The target was a polymerase beta nucleotidyltransferase domain-containing protein, or possibly one domain of it, with this sequence: MYQTRRTNNQFSKRDEQDLKNFLPLLVKKYRPKKIILFGSRARGDANEKSDVDLVIVANLKVRFFKRIGMILDLYKGKRDLEPLVYTEVEFDKMIKEKRPFIEKVLKEGIILYENRYL

Its site combined a hydrophobic surface, including Phe38, Phe64, Phe65, Tyr86, Met94 and Phe101, with charged residues such as Asp51, Arg63, Glu90, Glu97 and Arg99.

The binder was a nanobody, numbered here sequentially rather than by an antibody scheme, and it started as: EVQLQASGGGLVRPGGSLRLSCAASGFTFSDYMMMWVRQAPGKGLEWVSAINDLVGDTSYADSVKGRFTISRDNAKNTLYLQMNSLKPEDTAVYYCAKDNLGPRIRGIDYWGQGTQVTVSS

Predicted complex (target, then binder):
Amino acid sequence: MYQTRRTNNQFSKRDEQDLKNFLPLLVKKYRPKKIILFGSRARGDANEKSDVDLVIVANLKVRFFKRIGMILDLYKGKRDLEPLVYTEVEFDKMIKEKRPFIEKVLKEGIILYENRYL
Amino acid sequence: EVQLQASGGGLVRPGGSLRLSCAASGFTFSDYMMMWVRQAPGKGLEWVSAINDLVGDTSYADSVKGRFTISRDNAKNTLYLQMNSLKPEDTAVYYCAKDNLGPRIRGIDYWGQGTQVTVSS
Repeated sequence: MYQTRRTNNQFSKRDEQDLKNFLPLLVKKYRPKKIILFGSRARGDANEKSDVDLVIVANLKVRFFKRIGMILDLYKGKRDLEPLVYTEVEFDKMIKEKRPFIEKVLKEGIILYENRYL
Repeated sequence: EVQLQASGGGLVRPGGSLRLSCAASGFTFSDYMMMWVRQAPGKGLEWVSAINDLVGDTSYADSVKGRFTISRDNAKNTLYLQMNSLKPEDTAVYYCAKDNLGPRIRGIDYWGQGTQVTVSS
């Protein structure tokens, strides 16, 4: 299994530095399986004020909305972060059921990090 | 197409209760996170509450915690908001929405007319 991290080219130099600071902290603390950027920054139509929209696949043993708060507590960037955190089981279920939200994320999303185990 | 119609508003005195309903059609209701938002006179939209589609977890704005309860009935394609201990500050048009991210509102999409809630002595 190998992790992959990509810098999104839809970010300013400052926004890119904020992500460089944040993503390693997120990976170290919560050990996600995958981090996907989606929304306007993934599509290439973001502006300076656009949110940073993330889907994070991590097996956090807390209720859904608490996970969001945990991620936001790590984030020190200038732009508003919009994280959604799913367990692997939840993420796989959405894919199997072809839920419109996750199909959109997979279609337009940019993988910022992936931990692949064999 | 997607239709979201909120109802159940009205005039109540402070301390009163109301239950709002949101009838949904034009999409698979159970696949989406649902939210209530409100707009007070002369103000912008305020996120009120959200309910997750996968596990049914809920979240509330601090201003309504302990007083409001969001729920959904996927068999009836209906979202609910039980509002107890109403205050004058709760006076607003209430809308239901889908596909918004997290507990904060950004670029919210809502359909149909909202329902007016007026809390006045």

Each step edited the best design so far, the parent. Structures and binding changes alike came from a model's prediction for each variant, not from measurement.

The first step made L54G and T58S in CDR2, and the predicted interface was worse than the parent's. Leu54 had rested against target Tyr86, Glu90 and Met94, while the Thr58 backbone hydrogen-bonded to target Arg63. The variant could not be placed reliably. Serine retains that backbone, so losing the leucine seemed the likelier cause.

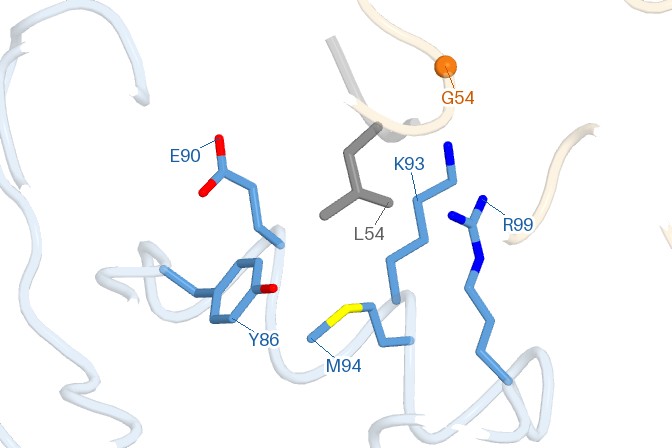
L54G near target Tyr86, Glu90 and Met94, with the old side chain gray, the new residue orange and the target blue. The close-ups each come from a single predicted structure, whose polar contacts are dashed; the text counts only contacts that most of the models share.

With L54Y, T58N and G102P, predicted binding moved downward, and no dependable pose emerged. Tyrosine may have been too bulky for the leucine's place. Proline could also have strained CDR3, where Gly102 had only grazed target Leu84.

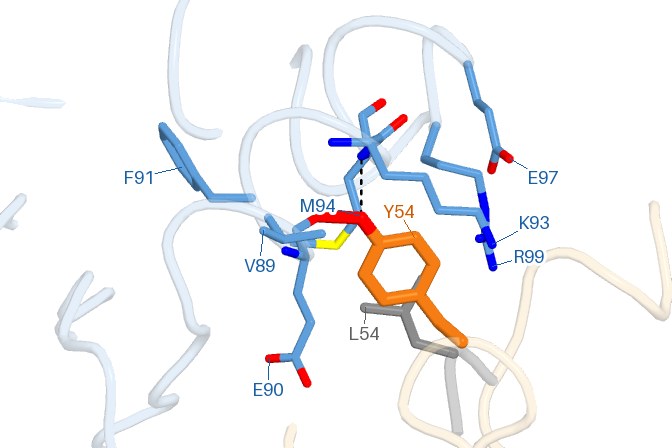
L54Y among target Glu90, Lys93, Met94 and Arg99.

D31F in CDR1 and L101F in CDR3 reinforced the modelled interaction, and both were carried forward. Asp31 had formed a salt bridge with target Arg99 but sat close to the like charge of Glu97; Phe31 lay against both. Leu101 had touched target Phe38, Leu84 and Phe101, whereas the new ring kept only the last. Relief of repulsion or aromatic pairing could have supplied the gain.

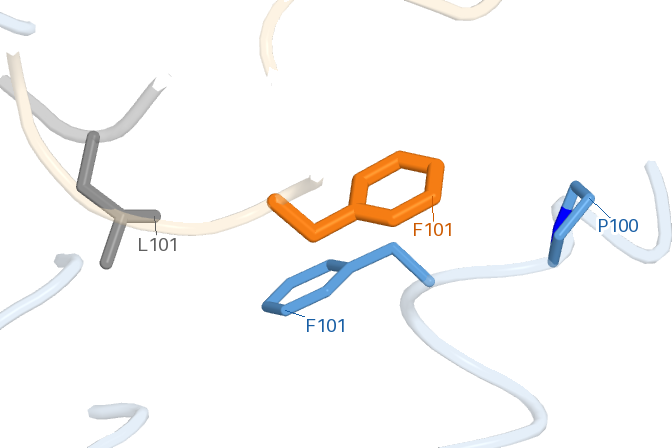
L101F beside the target's Pro100 and Phe101.

For F31N, D57V and R104W, the computed interface was far worse than the new parent's, with no trustworthy pose. Binder Asp57 had paired with target Arg63 and accepted hydrogen bonds from the backbone of Phe64 and Phe65, and a valine side chain can do neither. The step also removed the Phe31 ring and put tryptophan where Arg104 had brushed target Leu72 and Glu82, so the cause could not be isolated.

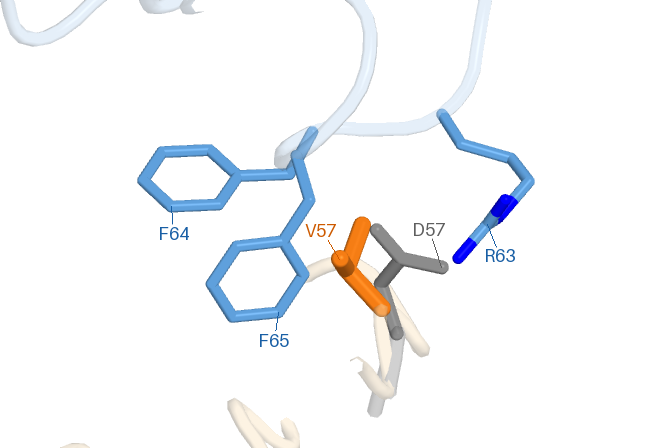
D57V beside target Arg63, Phe64 and Phe65.

D57E with S59G sent expected binding downward. Glu57 kept the salt bridge to target Arg63 and the backbone hydrogen bond to Phe64 but lost the one to Phe65, suggesting that the acid's length mattered. Gly59 gave up the serine's packing against target Phe65, and binder Arg106 lost its packing on target Asp51 and its salt bridge to target Asp53.

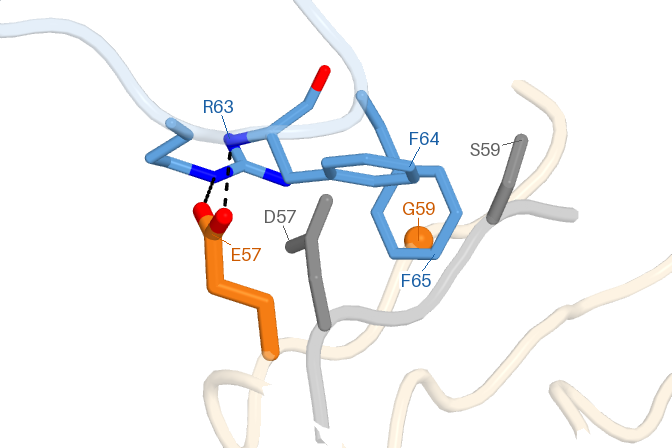
D57E and S59G with target Arg63, Phe64 and Phe65.

M33I, N52F and L54E undermined the predicted interaction. Ile33 and Phe52 both lay against target Phe64 and Phe65, but Glu54 found no stable partner, whereas the parent's leucine reached target Tyr86, Glu90, Lys93, Met94 and Arg99. A carboxylate probably suited neither that nonpolar packing nor the charge of Glu90.

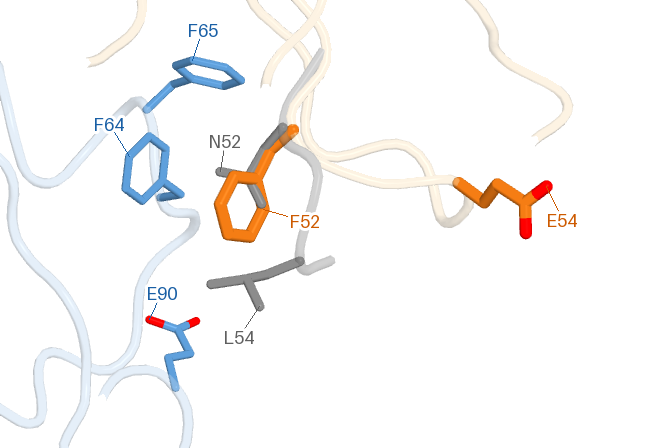
L54E and N52F with target Phe64, Phe65 and Glu90.

Next came D53S, D57E and F101L, whose modelled interface fell far below the parent's. The binder had no settled placement, leaving only the old contacts as a guide. The edits removed binder Asp53's salt bridge to target Arg99, lengthened the acid at 57 again and took away the ring that met target Phe101.

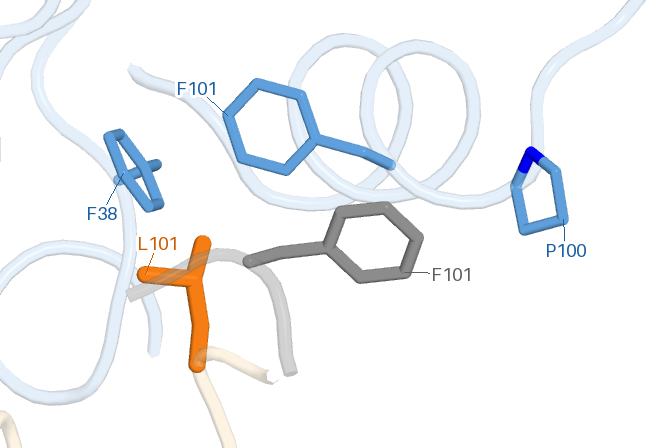
F101L near the target's Phe38, Pro100 and Phe101.

After F31L and F101V, predicted binding declined. Leu31 touched target Arg99 and Pro100 instead of Glu97 and Arg99, and Val101 met target Phe38 instead of Phe101. New contacts from binder Met33 to target Phe64 and binder Val55 to target Glu90 did not compensate. At least one ring apparently offered something that a smaller aliphatic group could not.

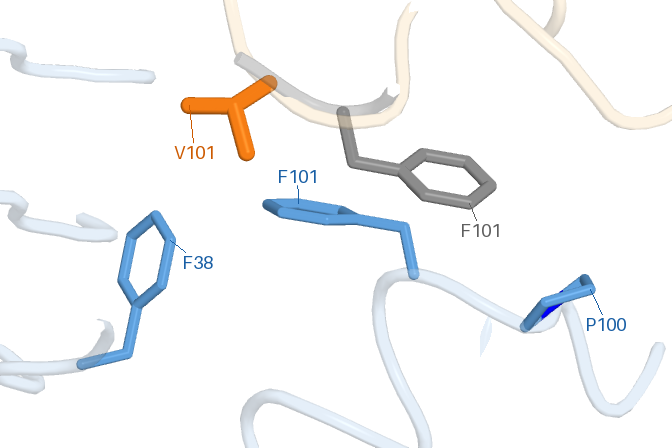
F101V with the target's Phe38, Pro100 and Phe101.

D53Q, D57L and P103I severely undermined the computed interaction, and the pose became uncertain. Binder Pro103 had made no lasting contact, but the two aspartates had paired with target Arg99 and Arg63. Neutralizing both, and losing the hydrogen bonds from Asp57, was a plausible explanation.

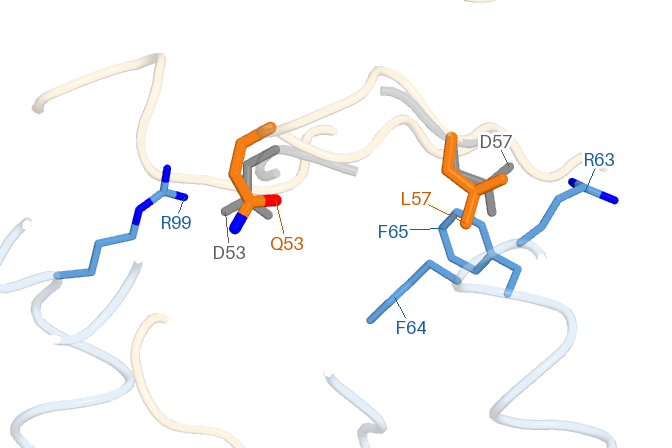
D57L and D53Q with target Arg63, Phe64, Phe65 and Arg99.

The interface predicted for F31D and R106P was far poorer than the parent's, and no reliable complex formed in the model. Asp31 returned a negative charge to the neighborhood of target Glu97. Proline could not replace Arg106's salt bridges to target Asp51 and Asp53, and it may have distorted CDR3 too.

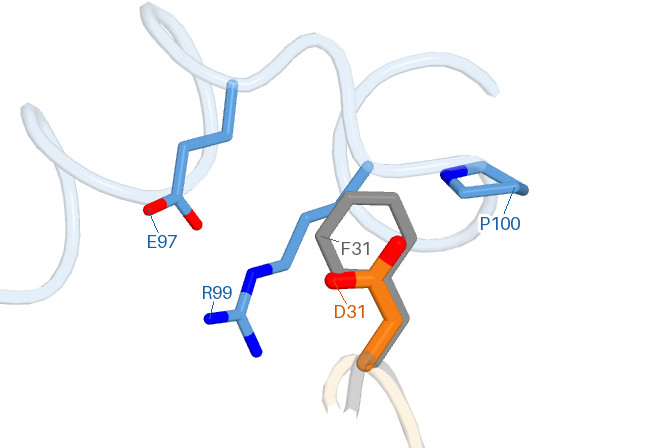
F31D beside target Glu97, Arg99 and Pro100.

F31K and D53E drove expected binding sharply downward, without a convincing pose. Lysine might have complemented target Glu97, but it replaced a packed ring with a positive charge near target Arg99. The longer acid at binder position 53 may also have met that arginine less well.

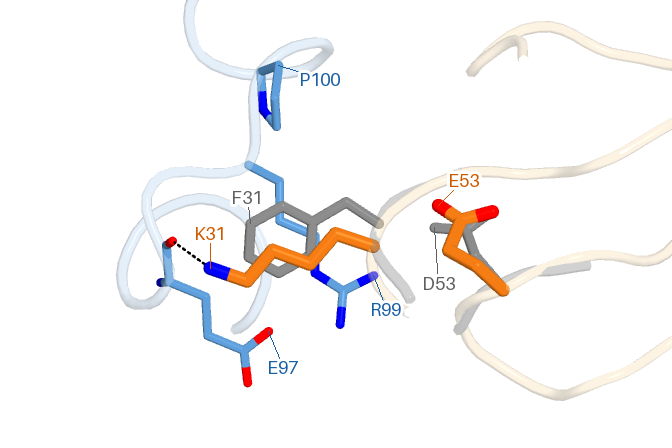
F31K and D53E near target Glu97, Arg99 and Pro100.

With A50G, D57L and F101L, the modelled interaction was greatly weakened and its geometry unresolved. Binder Ala50 had touched target Phe65, and the ring at 101 had met target Phe101. The recurring feature, though, was the replacement of binder Asp57, whose polar bonds leucine could not reproduce.

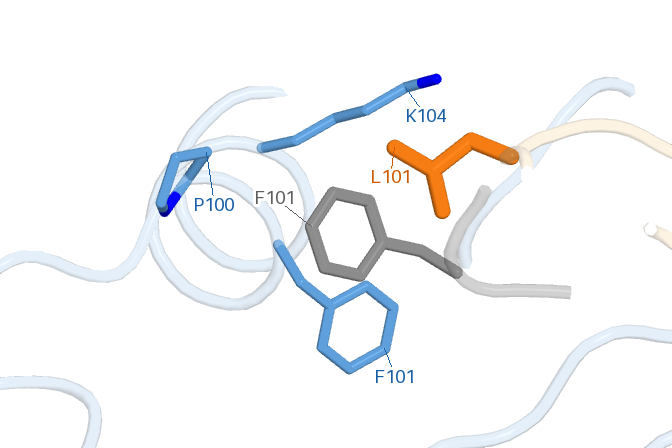
F101L beside the target's Pro100, Phe101 and Lys104.

N52D, D53S and V55T gave a predicted interface better than the parent's, and this variant took its place. Asp52 kept the asparagine's packing against target Phe64 and Phe65. Ser53 held target Arg99 by a hydrogen bond, so the old salt bridge was evidently dispensable here. Thr55 settled against target Phe64, whereas valine had only skimmed Glu90. That contact may have helped, although binder Ala50 left target Phe65 and Arg106 lost some contacts with the target's acids.

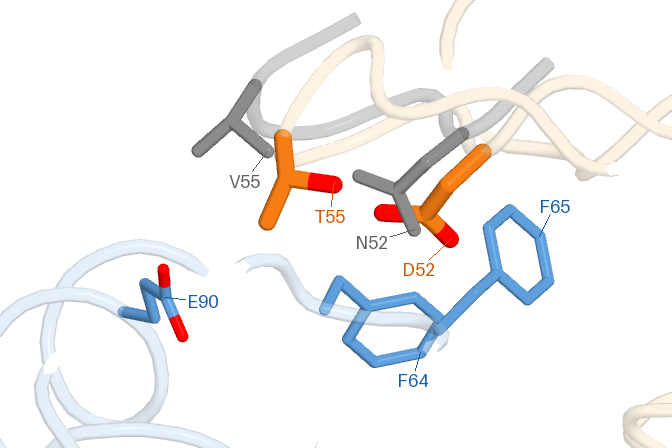
N52D and V55T with target Phe64, Phe65 and Glu90.

Under Y32E, R104Q and R106M, computed binding dropped steeply, and the binder could not be positioned with confidence. Tyr32 and Arg104 had made only glancing contact with target Pro100 and Glu82, respectively, but Arg106 had bridged to target Asp51 and Glu82. Removing two positive charges near those acids probably cost considerable attraction.

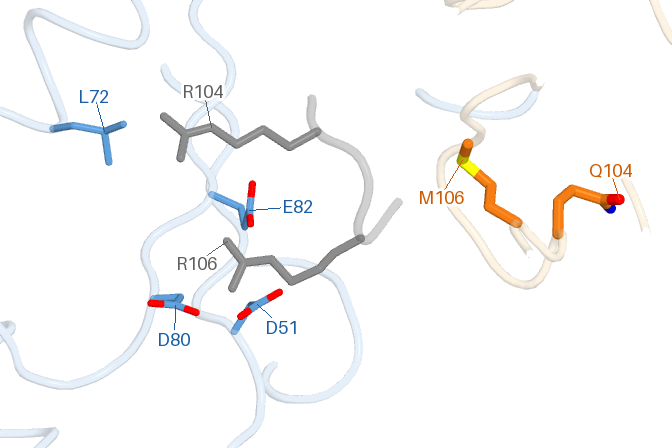
R106M and R104Q near target Asp51, Asp80 and Glu82.

D52I, T55N and P103T badly undermined the predicted interaction and shifted the pose. Ile52 still met target Phe64 and Phe65, but Asn55 lost the threonine's contact with Phe64, and Thr103 lost the one proline had by then made with target Leu84. Binder Leu54 also slipped off target Lys93 and Arg99, so the disturbance spread beyond the edited positions.

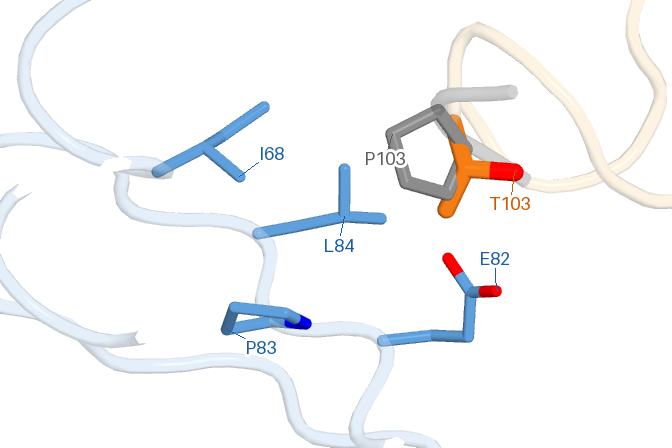
P103T near target Ile68, Glu82 and Leu84.

For F31G, Y32L and S53E, the modelled interface was much worse than the parent's, and the binder moved again. Gly31 lost the ring's packing on target Arg99 and Pro100, and Glu53 scarcely reached the arginine that serine had hydrogen-bonded. Leu32 gained target Leu84 and Phe101, and binder Phe101 gained target Phe38, but these contacts apparently could not offset the losses.

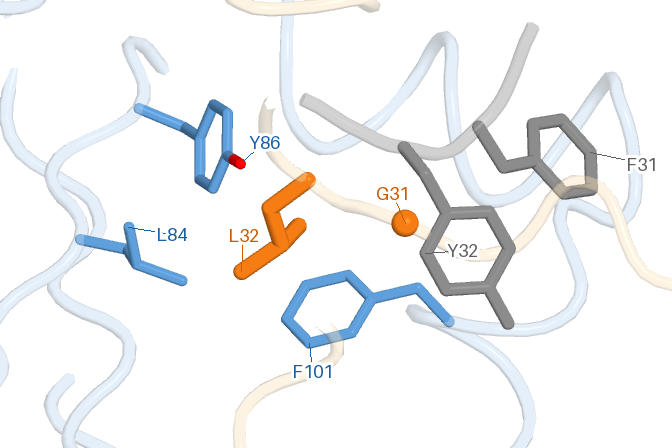
F31G and Y32L with target Leu84, Tyr86 and Phe101.

S30R, S53G and D99S moved predicted binding strongly upward, and all three were kept. Ser30 had hardly touched target Arg99; Arg30 made a backbone hydrogen bond to it and a salt bridge with target Glu97, despite bringing the two arginines close. Gly53 surrendered the serine's hydrogen bond, and binder position 99 had no steady contact before or after, so contacts could not explain any effect there.

Elsewhere, binder Phe101, Pro103 and Arg106 gained packing on target Phe38, Phe65 and Asp51, respectively, while Asp52 left target Phe65. The new salt bridge was an attractive explanation, but loop rearrangement could have mattered as much.

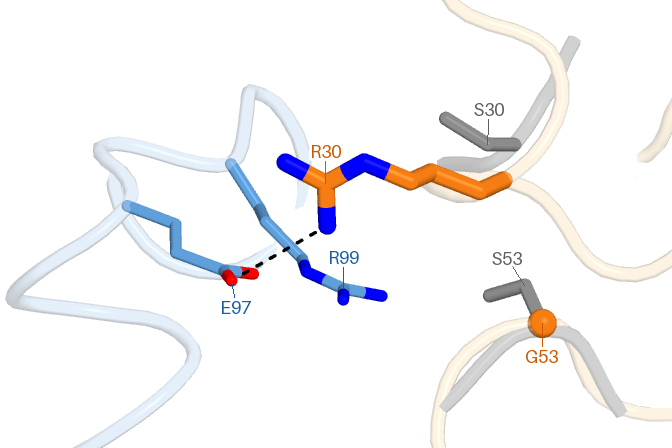
S30R and S53G beside target Glu97 and Arg99.

D52G and P103N greatly weakened the computed interaction, leaving no credible pose. Asp52 had rested on target Phe64, and Pro103 on target Phe65 and Ile68. Adding a glycine and removing a proline may have loosened both loops as well as sacrificing that packing.

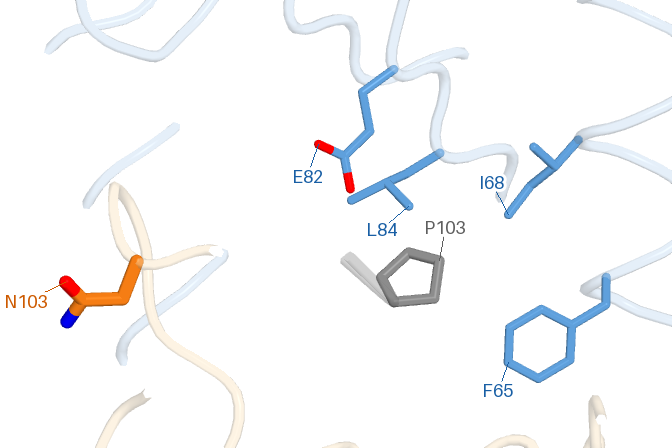
P103N near target Phe65, Ile68, Glu82 and Leu84.

The best design overall carried S30R, D31F, N52D, D53G, V55T, D99S and L101F. Its interface was confidently modelled, and it was predicted to bind far better than the start: EVQLQASGGGLVRPGGSLRLSCAASGFTFRFYMMMWVRQAPGKGLEWVSAIDGLTGDTSYADSVKGRFTISRDNAKNTLYLQMNSLKPEDTAVYYCAKSNFGPRIRGIDYWGQGTQVTVSS

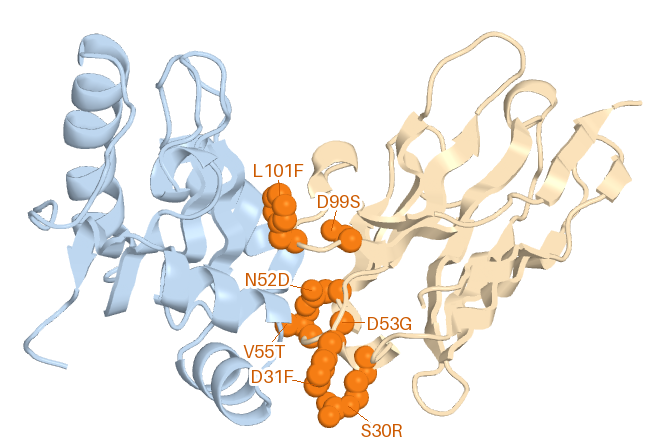
The final complex, with the target pale blue, the binder pale orange and side chains that differ from the start as orange spheres.

The predictions favored a binder that covered target Phe64 and Phe65, using Met33, Asp52, Thr55, Ser59 and Pro103. Beside them, they favored a short acid at binder position 57 to engage target Arg63 and the adjoining backbone, and leucine at 54 against target Tyr86 and Met94. Aromatic rings suited binder position 31, over target Glu97, Arg99 and Pro100, and position 101, against target Phe38 and Phe101. Arginines suited the acidic patches, with binder Arg30 at target Glu97, and Arg104 and Arg106 among target Asp51, Asp53, Asp80 and Glu82. Binder position 53 could be small and uncharged.

The predictions argued against replacing the binder's Asp57 or Leu54, shrinking its two new rings, stripping positive charge from CDR3 or giving up Pro103. Because every step combined edits, these preferences remained inferences about the individual positions.